# Fitting a nanobody to a RelE/StbE family toxin

The site studied on this bacterial addiction module toxin posed a mixed chemical problem. Its helices and strands offered hydrophobic side chains, interspersed with charges of both signs and backbone groups that needed hydrogen-bond partners. A nanobody had to cover the first while accommodating the rest. All structures and binding effects described here were computed, and none is an experimental result.

Target sequence: MDKVTKALKALNEYERKVAKLILEKIIRKDFSNLDIKKLKSREDIFRIRKGKIRIIYRIDKKGEVFILTIERRSDKTYKGL

Starting nanobody: QVQLQESGGGLVQAGGSLRVSCAASGRTSDLLGMAWFRQAPGKEREFLAAMFWEVLTLYGDSVRGRFTISRDYAKNSVDLQLDGLRPEDTAVYYCAATPRGRIGTLTSSYDYWGQGTQVTVSS

Residues are numbered sequentially along each chain, without an antibody numbering scheme. Each mutant was made from, and compared with, the best design so far, called the incumbent.

## 1. W53F

The nanobody's Trp53, in CDR2, lay against the toxin's Val4, Thr5, Leu8 and Ile67. With phenylalanine there, the mutant outperformed the starting design in silico and became the incumbent. Phe53 kept all four partners, and neighbouring Glu54 gained contact with Thr5. The smaller ring probably fitted this largely hydrophobic patch more comfortably.

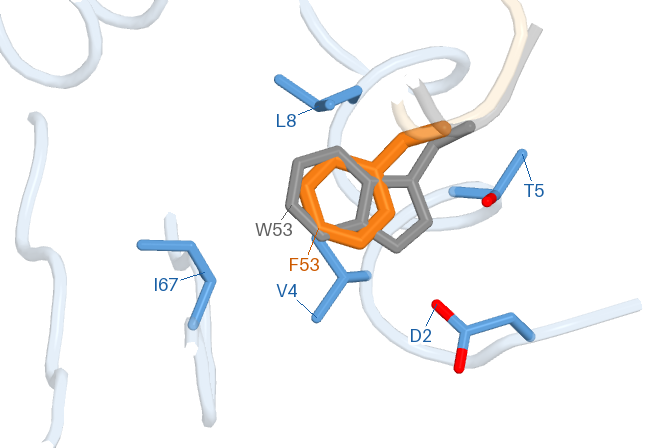
W53F beside the toxin's Val4, Thr5, Leu8 and Ile67, with the old side chain gray, the new one orange and target residues blue. Only one of the repeated predictions is pictured each time, with dashes for its possible hydrogen bonds; a bond that most other predictions lack is treated as absent in the text.

## 2. T57R/G101I

Thr57 in CDR2 only grazed the toxin's Glu24, while Gly101 in CDR3 made a backbone-to-backbone hydrogen bond with its Ile67. Replacing both was predicted to be very harmful. No reliable binding pose emerged. A branched side chain might have disturbed the backbone pairing, but the two mutations could not be judged separately.

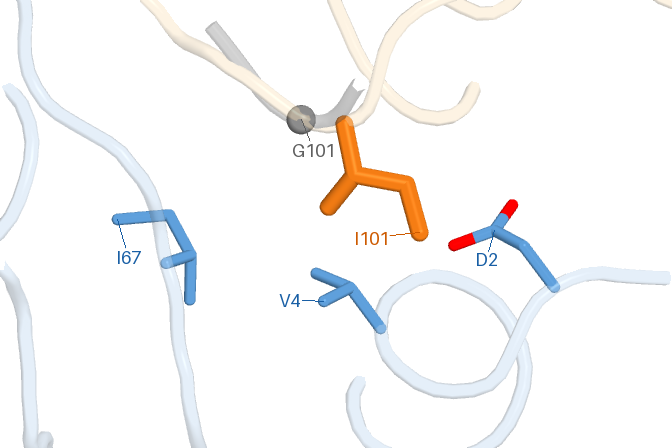
G101I near the toxin's Asp2, Val4 and Ile67.

## 3. G101L

Gly101, paired with the toxin's Ile67 backbone, was next changed alone. The leucine mutant was a poorer predicted binder. It retained the hydrogen bond and added packing against the toxin's Asp2 and Val4, so the contacts did not explain the loss. Glycine may have allowed a loop shape that larger residues strained.

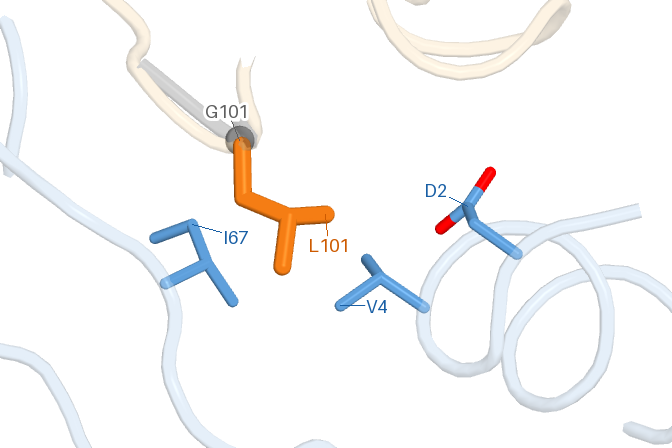
G101L with the toxin's Asp2, Val4 and Ile67.

## 4. E54F/G104F

Glu54 touched the toxin's Thr5 and formed a salt bridge with Lys9; Gly104 in CDR3 just brushed Ile27. The double mutant underperformed severely in silico. The complex could not be modelled with confidence. Loss of the charge pair, crowding at position 104, or both could have been responsible.

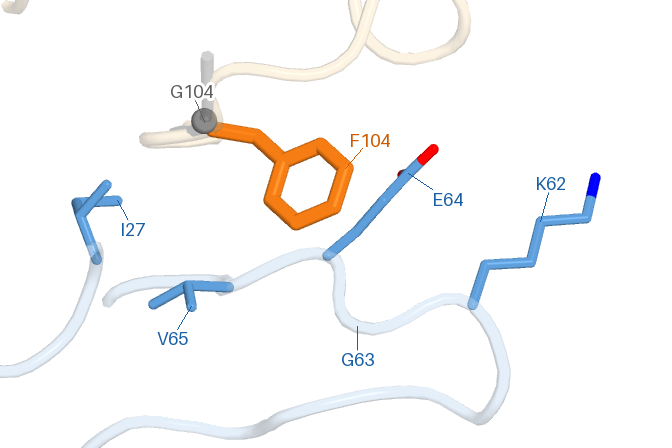
G104F near the toxin's Ile27 and Lys62 through Val65.

## 5. I103R

Ile103 in CDR3 contacted the toxin's Ile27, Val65 and Ile67, and hydrogen-bonded backbone to backbone with Val65. Arginine made a far poorer predicted binder, with no dependable pose. A long, charged side chain was presumably hard to bury among these aliphatic groups.

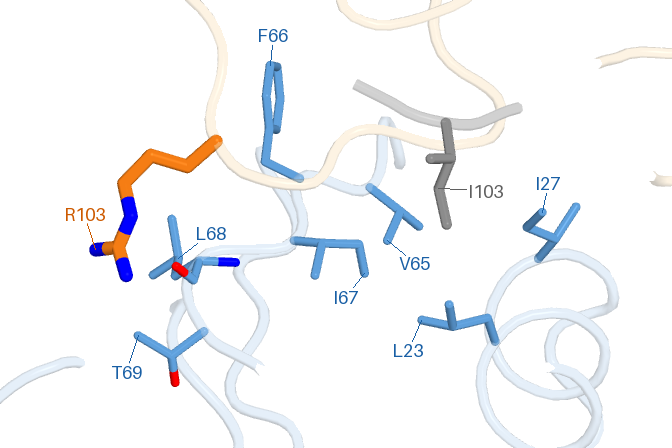
I103R laid onto the incumbent's pose, near the toxin's Leu23, Ile27, Val65 and Ile67.

## 6. I103S

Serine was then placed at position 103, removing isoleucine's bulk from the same hydrophobic cluster. The change was predicted to be harmless but no advance, and the incumbent stayed. Ser103 kept only the Ile27 contact and the Val65 backbone bond. Meanwhile, the nanobody's Val55 reached the toxin's Lys20, and the Tyr59 backbone bonded to Arg28. These CDR2 gains may have offset the lost packing.

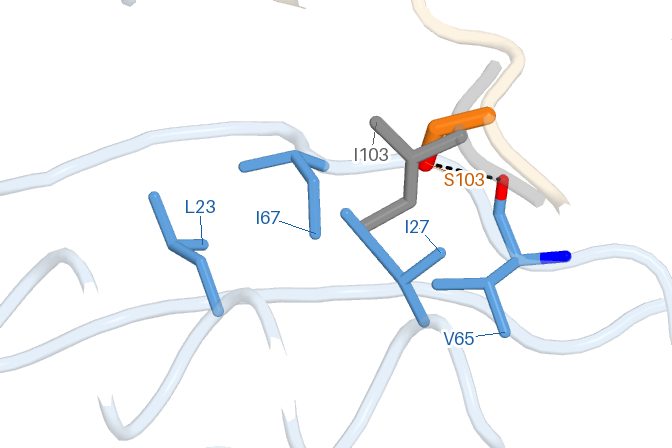
I103S with the toxin's Leu23, Ile27, Val65 and Ile67.

## 7. F53N

Phe53 covered the toxin's Val4, Thr5, Leu8 and Ile67. Asparagine in its place was predicted to be highly damaging, and left the pose uncertain. A small polar amide probably could not replace the ring's nonpolar surface.

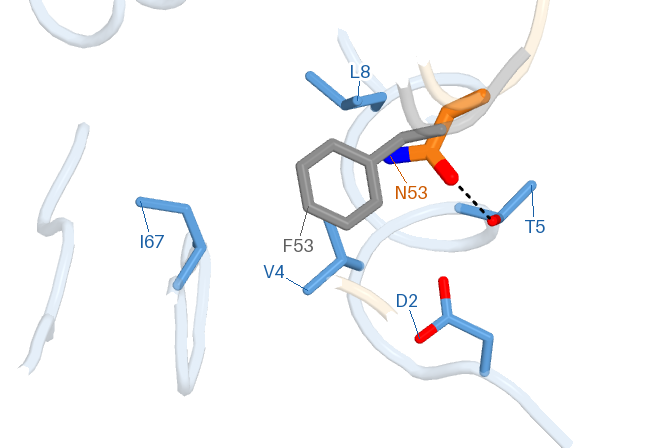
F53N near the toxin's Val4, Thr5, Leu8 and Ile67.

## 8. L32I

Leu32 in CDR1 rested against the toxin's Asp2. Its isomer performed about equally in silico and was not adopted. Ile32 had no persistent contact with the toxin, suggesting that a hydrocarbon touching this acidic residue contributed little.

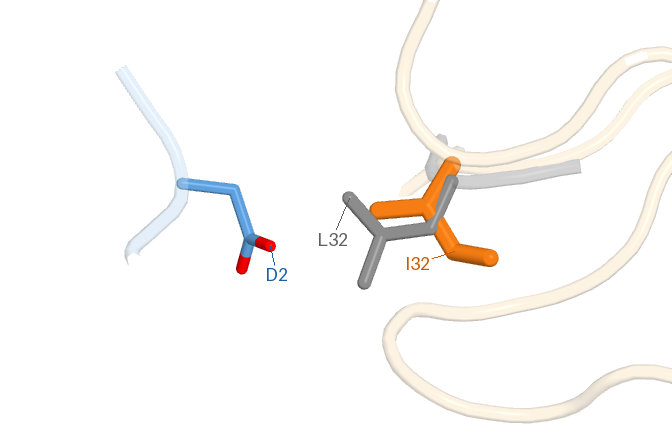
L32I near the toxin's Asp2.

## 9. L106R

Leu106 in CDR3 had no lasting contact with the toxin. The arginine mutant was a better predicted binder and became the incumbent. Arg106 formed a salt bridge with the toxin's Glu64 and hydrogen bonds to the backbone of Lys62 and Gly63. Its reach and several donor groups apparently suited an oxygen-rich surface that leucine could not use.

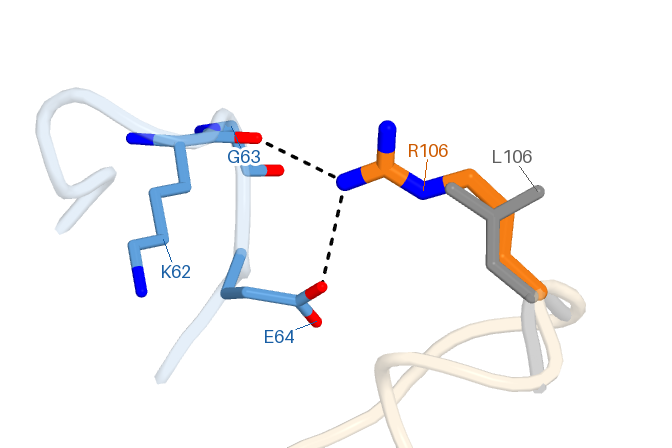
L106R with the toxin's Lys62, Gly63 and Glu64.

## 10. I103A

In this incumbent, Ile103 touched the toxin's Leu23, Ile27, Val65 and Ile67 and kept its backbone bond to Val65. Trimming it to alanine was predicted to be helpful, and the mutation was carried forward. Ala103 retained the Ile27 contact and the backbone bond. In CDR2, Phe52 gained the toxin's Ile27, Val55 exchanged Lys9 for Lys20, and the Tyr59 backbone bonded to Arg28. As with serine, a small residue seemed to let CDR2 resettle, but alanine probably did so without placing a hydroxyl in nonpolar surroundings.

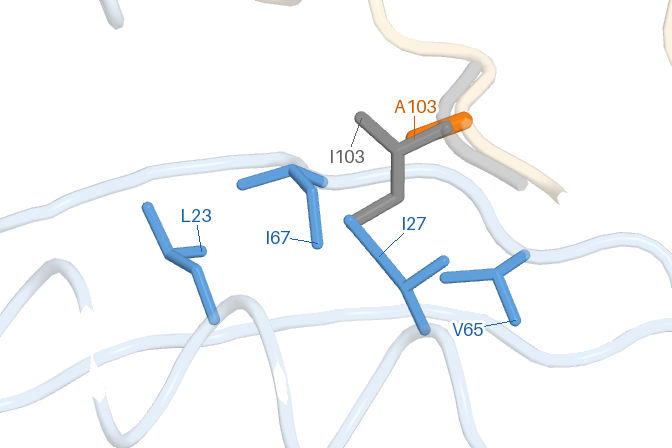
I103A with the toxin's Leu23, Ile27, Val65 and Ile67.

## 11. L32S/R100Q

Leu32 contacted the toxin's Asp2, whereas Arg100 in CDR3 had no regular partner on the target. Together, the mutations outperformed the incumbent in silico, and both were kept. Ser32 only skimmed Asp2, and Gln100 only skimmed the toxin's Phe66. Such faint contacts did not account for the gain, and neither mutation could be credited alone.

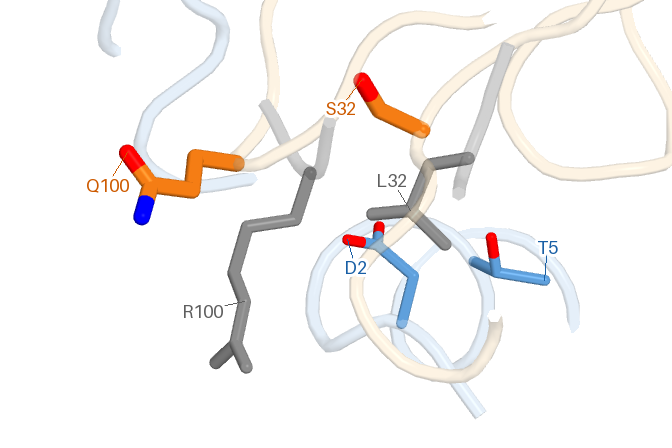
L32S/R100Q near the toxin's Asp2 and Thr5.

## 12. S109K

Ser109 in CDR3 hydrogen-bonded to the toxin's Glu64. Lysine was predicted to be strongly harmful. It lay against Glu64 without forming a salt bridge. Although Gln100 gained contact with the toxin's Asp2, Ala103 lost its backbone bond to Val65, and Arg106 lost those to Lys62 and Gly63. The longer side chain probably pushed CDR3 out of position.

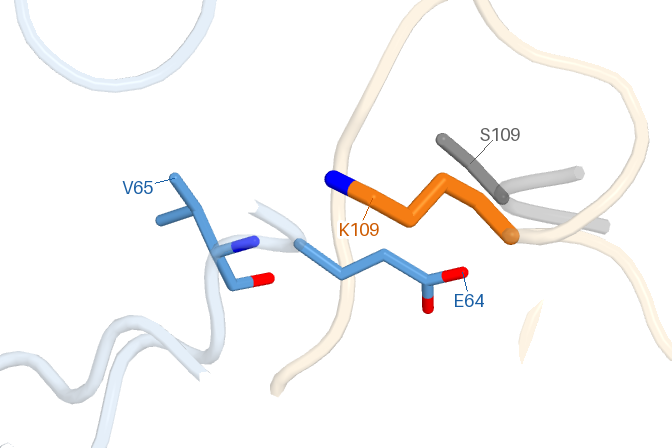
S109K with the toxin's Glu64 and Val65.

## 13. T107V

Thr107 in CDR3 made no sustained contact with the toxin. Predicted binding was essentially unchanged with valine, and threonine was retained. Val107 also stayed clear of the target, consistent with a hydroxyl that mattered little to the interface.

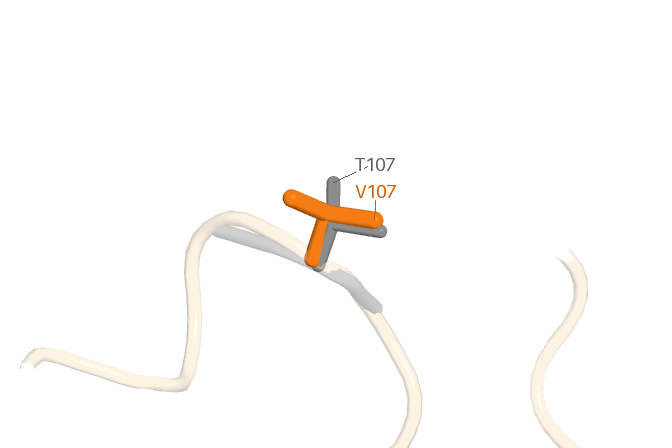
T107V, with no toxin residue close enough to be drawn.

## 14. S109Y

Ser109, hydrogen-bonded to the toxin's Glu64, was next exchanged for tyrosine. This mutant fell far below the incumbent in silico. Tyr109 packed against Glu64 and bonded to the backbone of Gly63 and Val65, but the serine's bond to Glu64 disappeared, as did that of Arg106 to Gly63. Like lysine, tyrosine appeared too large for this polar network.

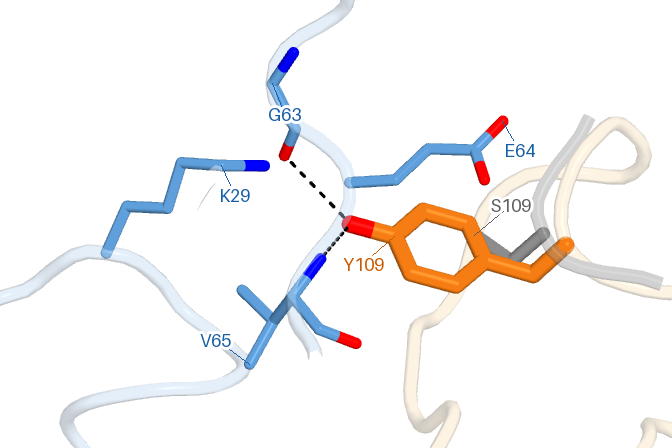
S109Y with the toxin's Gly63, Glu64 and Val65.

## 15. F53W

Phe53 now had a backbone hydrogen bond with the toxin's Thr5, besides packing against Val4, Thr5, Leu8 and Ile67. Restoring tryptophan gave a poorer predicted binder. The indole additionally reached Leu23 and Ile27, but the hydrogen bond was lost. Its bulk perhaps shifted CDR2 enough to outweigh the wider contact.

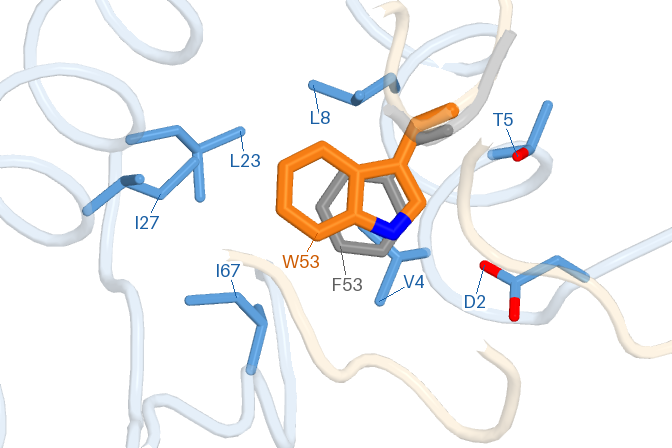
F53W with the toxin's Val4, Thr5, Leu8, Leu23, Ile27 and Ile67.

## 16. G104Y

Gly104 made only glancing contact with the toxin's Ile27. Tyrosine here underperformed by a wide margin in silico. It hydrogen-bonded to the toxin's Lys29 and packed against Lys29 and Glu64. However, Phe52 lost Ile27, Leu58 lost Arg28, and Arg106 lost its bond to the Lys62 backbone. The ring seemed to disturb the seating of both CDR2 and CDR3.

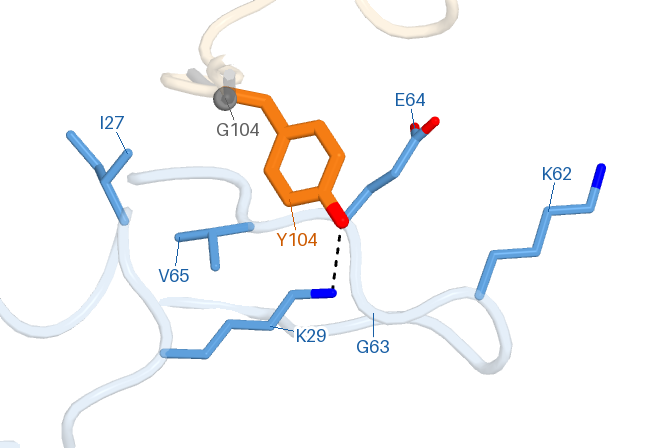
G104Y with the toxin's Ile27, Lys29 and Glu64.

## The resulting design and what the site favored

The best design carried L32S/W53F/R100Q/I103A/L106R. It was a far better predicted binder than the starting nanobody, with a confidently modelled interface.

Final nanobody: QVQLQESGGGLVQAGGSLRVSCAASGRTSDLSGMAWFRQAPGKEREFLAAMFFEVLTLYGDSVRGRFTISRDYAKNSVDLQLDGLRPEDTAVYYCAATPQGRAGTRTSSYDYWGQGTQVTVSS

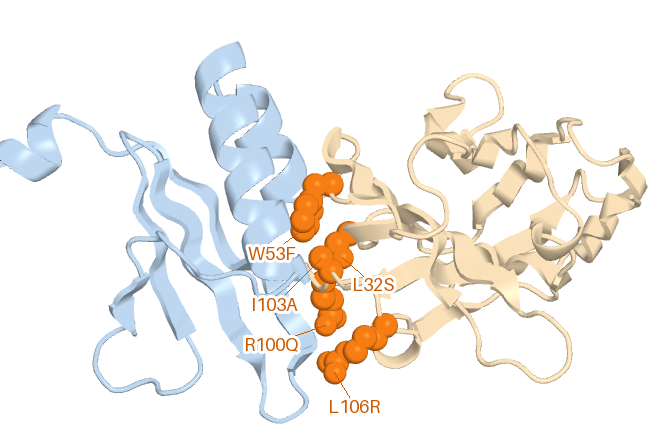
The whole final complex, with the toxin pale blue, the nanobody pale orange and the side chains that differ from the start as orange spheres.

In CDR2, the predictions favored phenylalanine at position 53, over tryptophan and especially asparagine, for the toxin's Val4, Thr5, Leu8 and Ile67. The nanobody's Phe52, Val55, Leu56 and Leu58 covered the helix from Lys20 to Arg28, and Glu54 paired with Lys9, although none of these was varied alone.

In CDR3, the predictions favored glycine at 101 and alanine at 103, which paired through their backbones with the toxin's Ile67 and Val65, and glycine at 104. Around the toxin's Glu64, they favored hydrogen-bond donors of the right length: a long arginine at 106 and a short serine at 109, alongside the untested Ser108. They disfavored a positive charge in the hydrophobic cluster at 103, and added bulk at 101, 104 or 109, even where it created new contacts.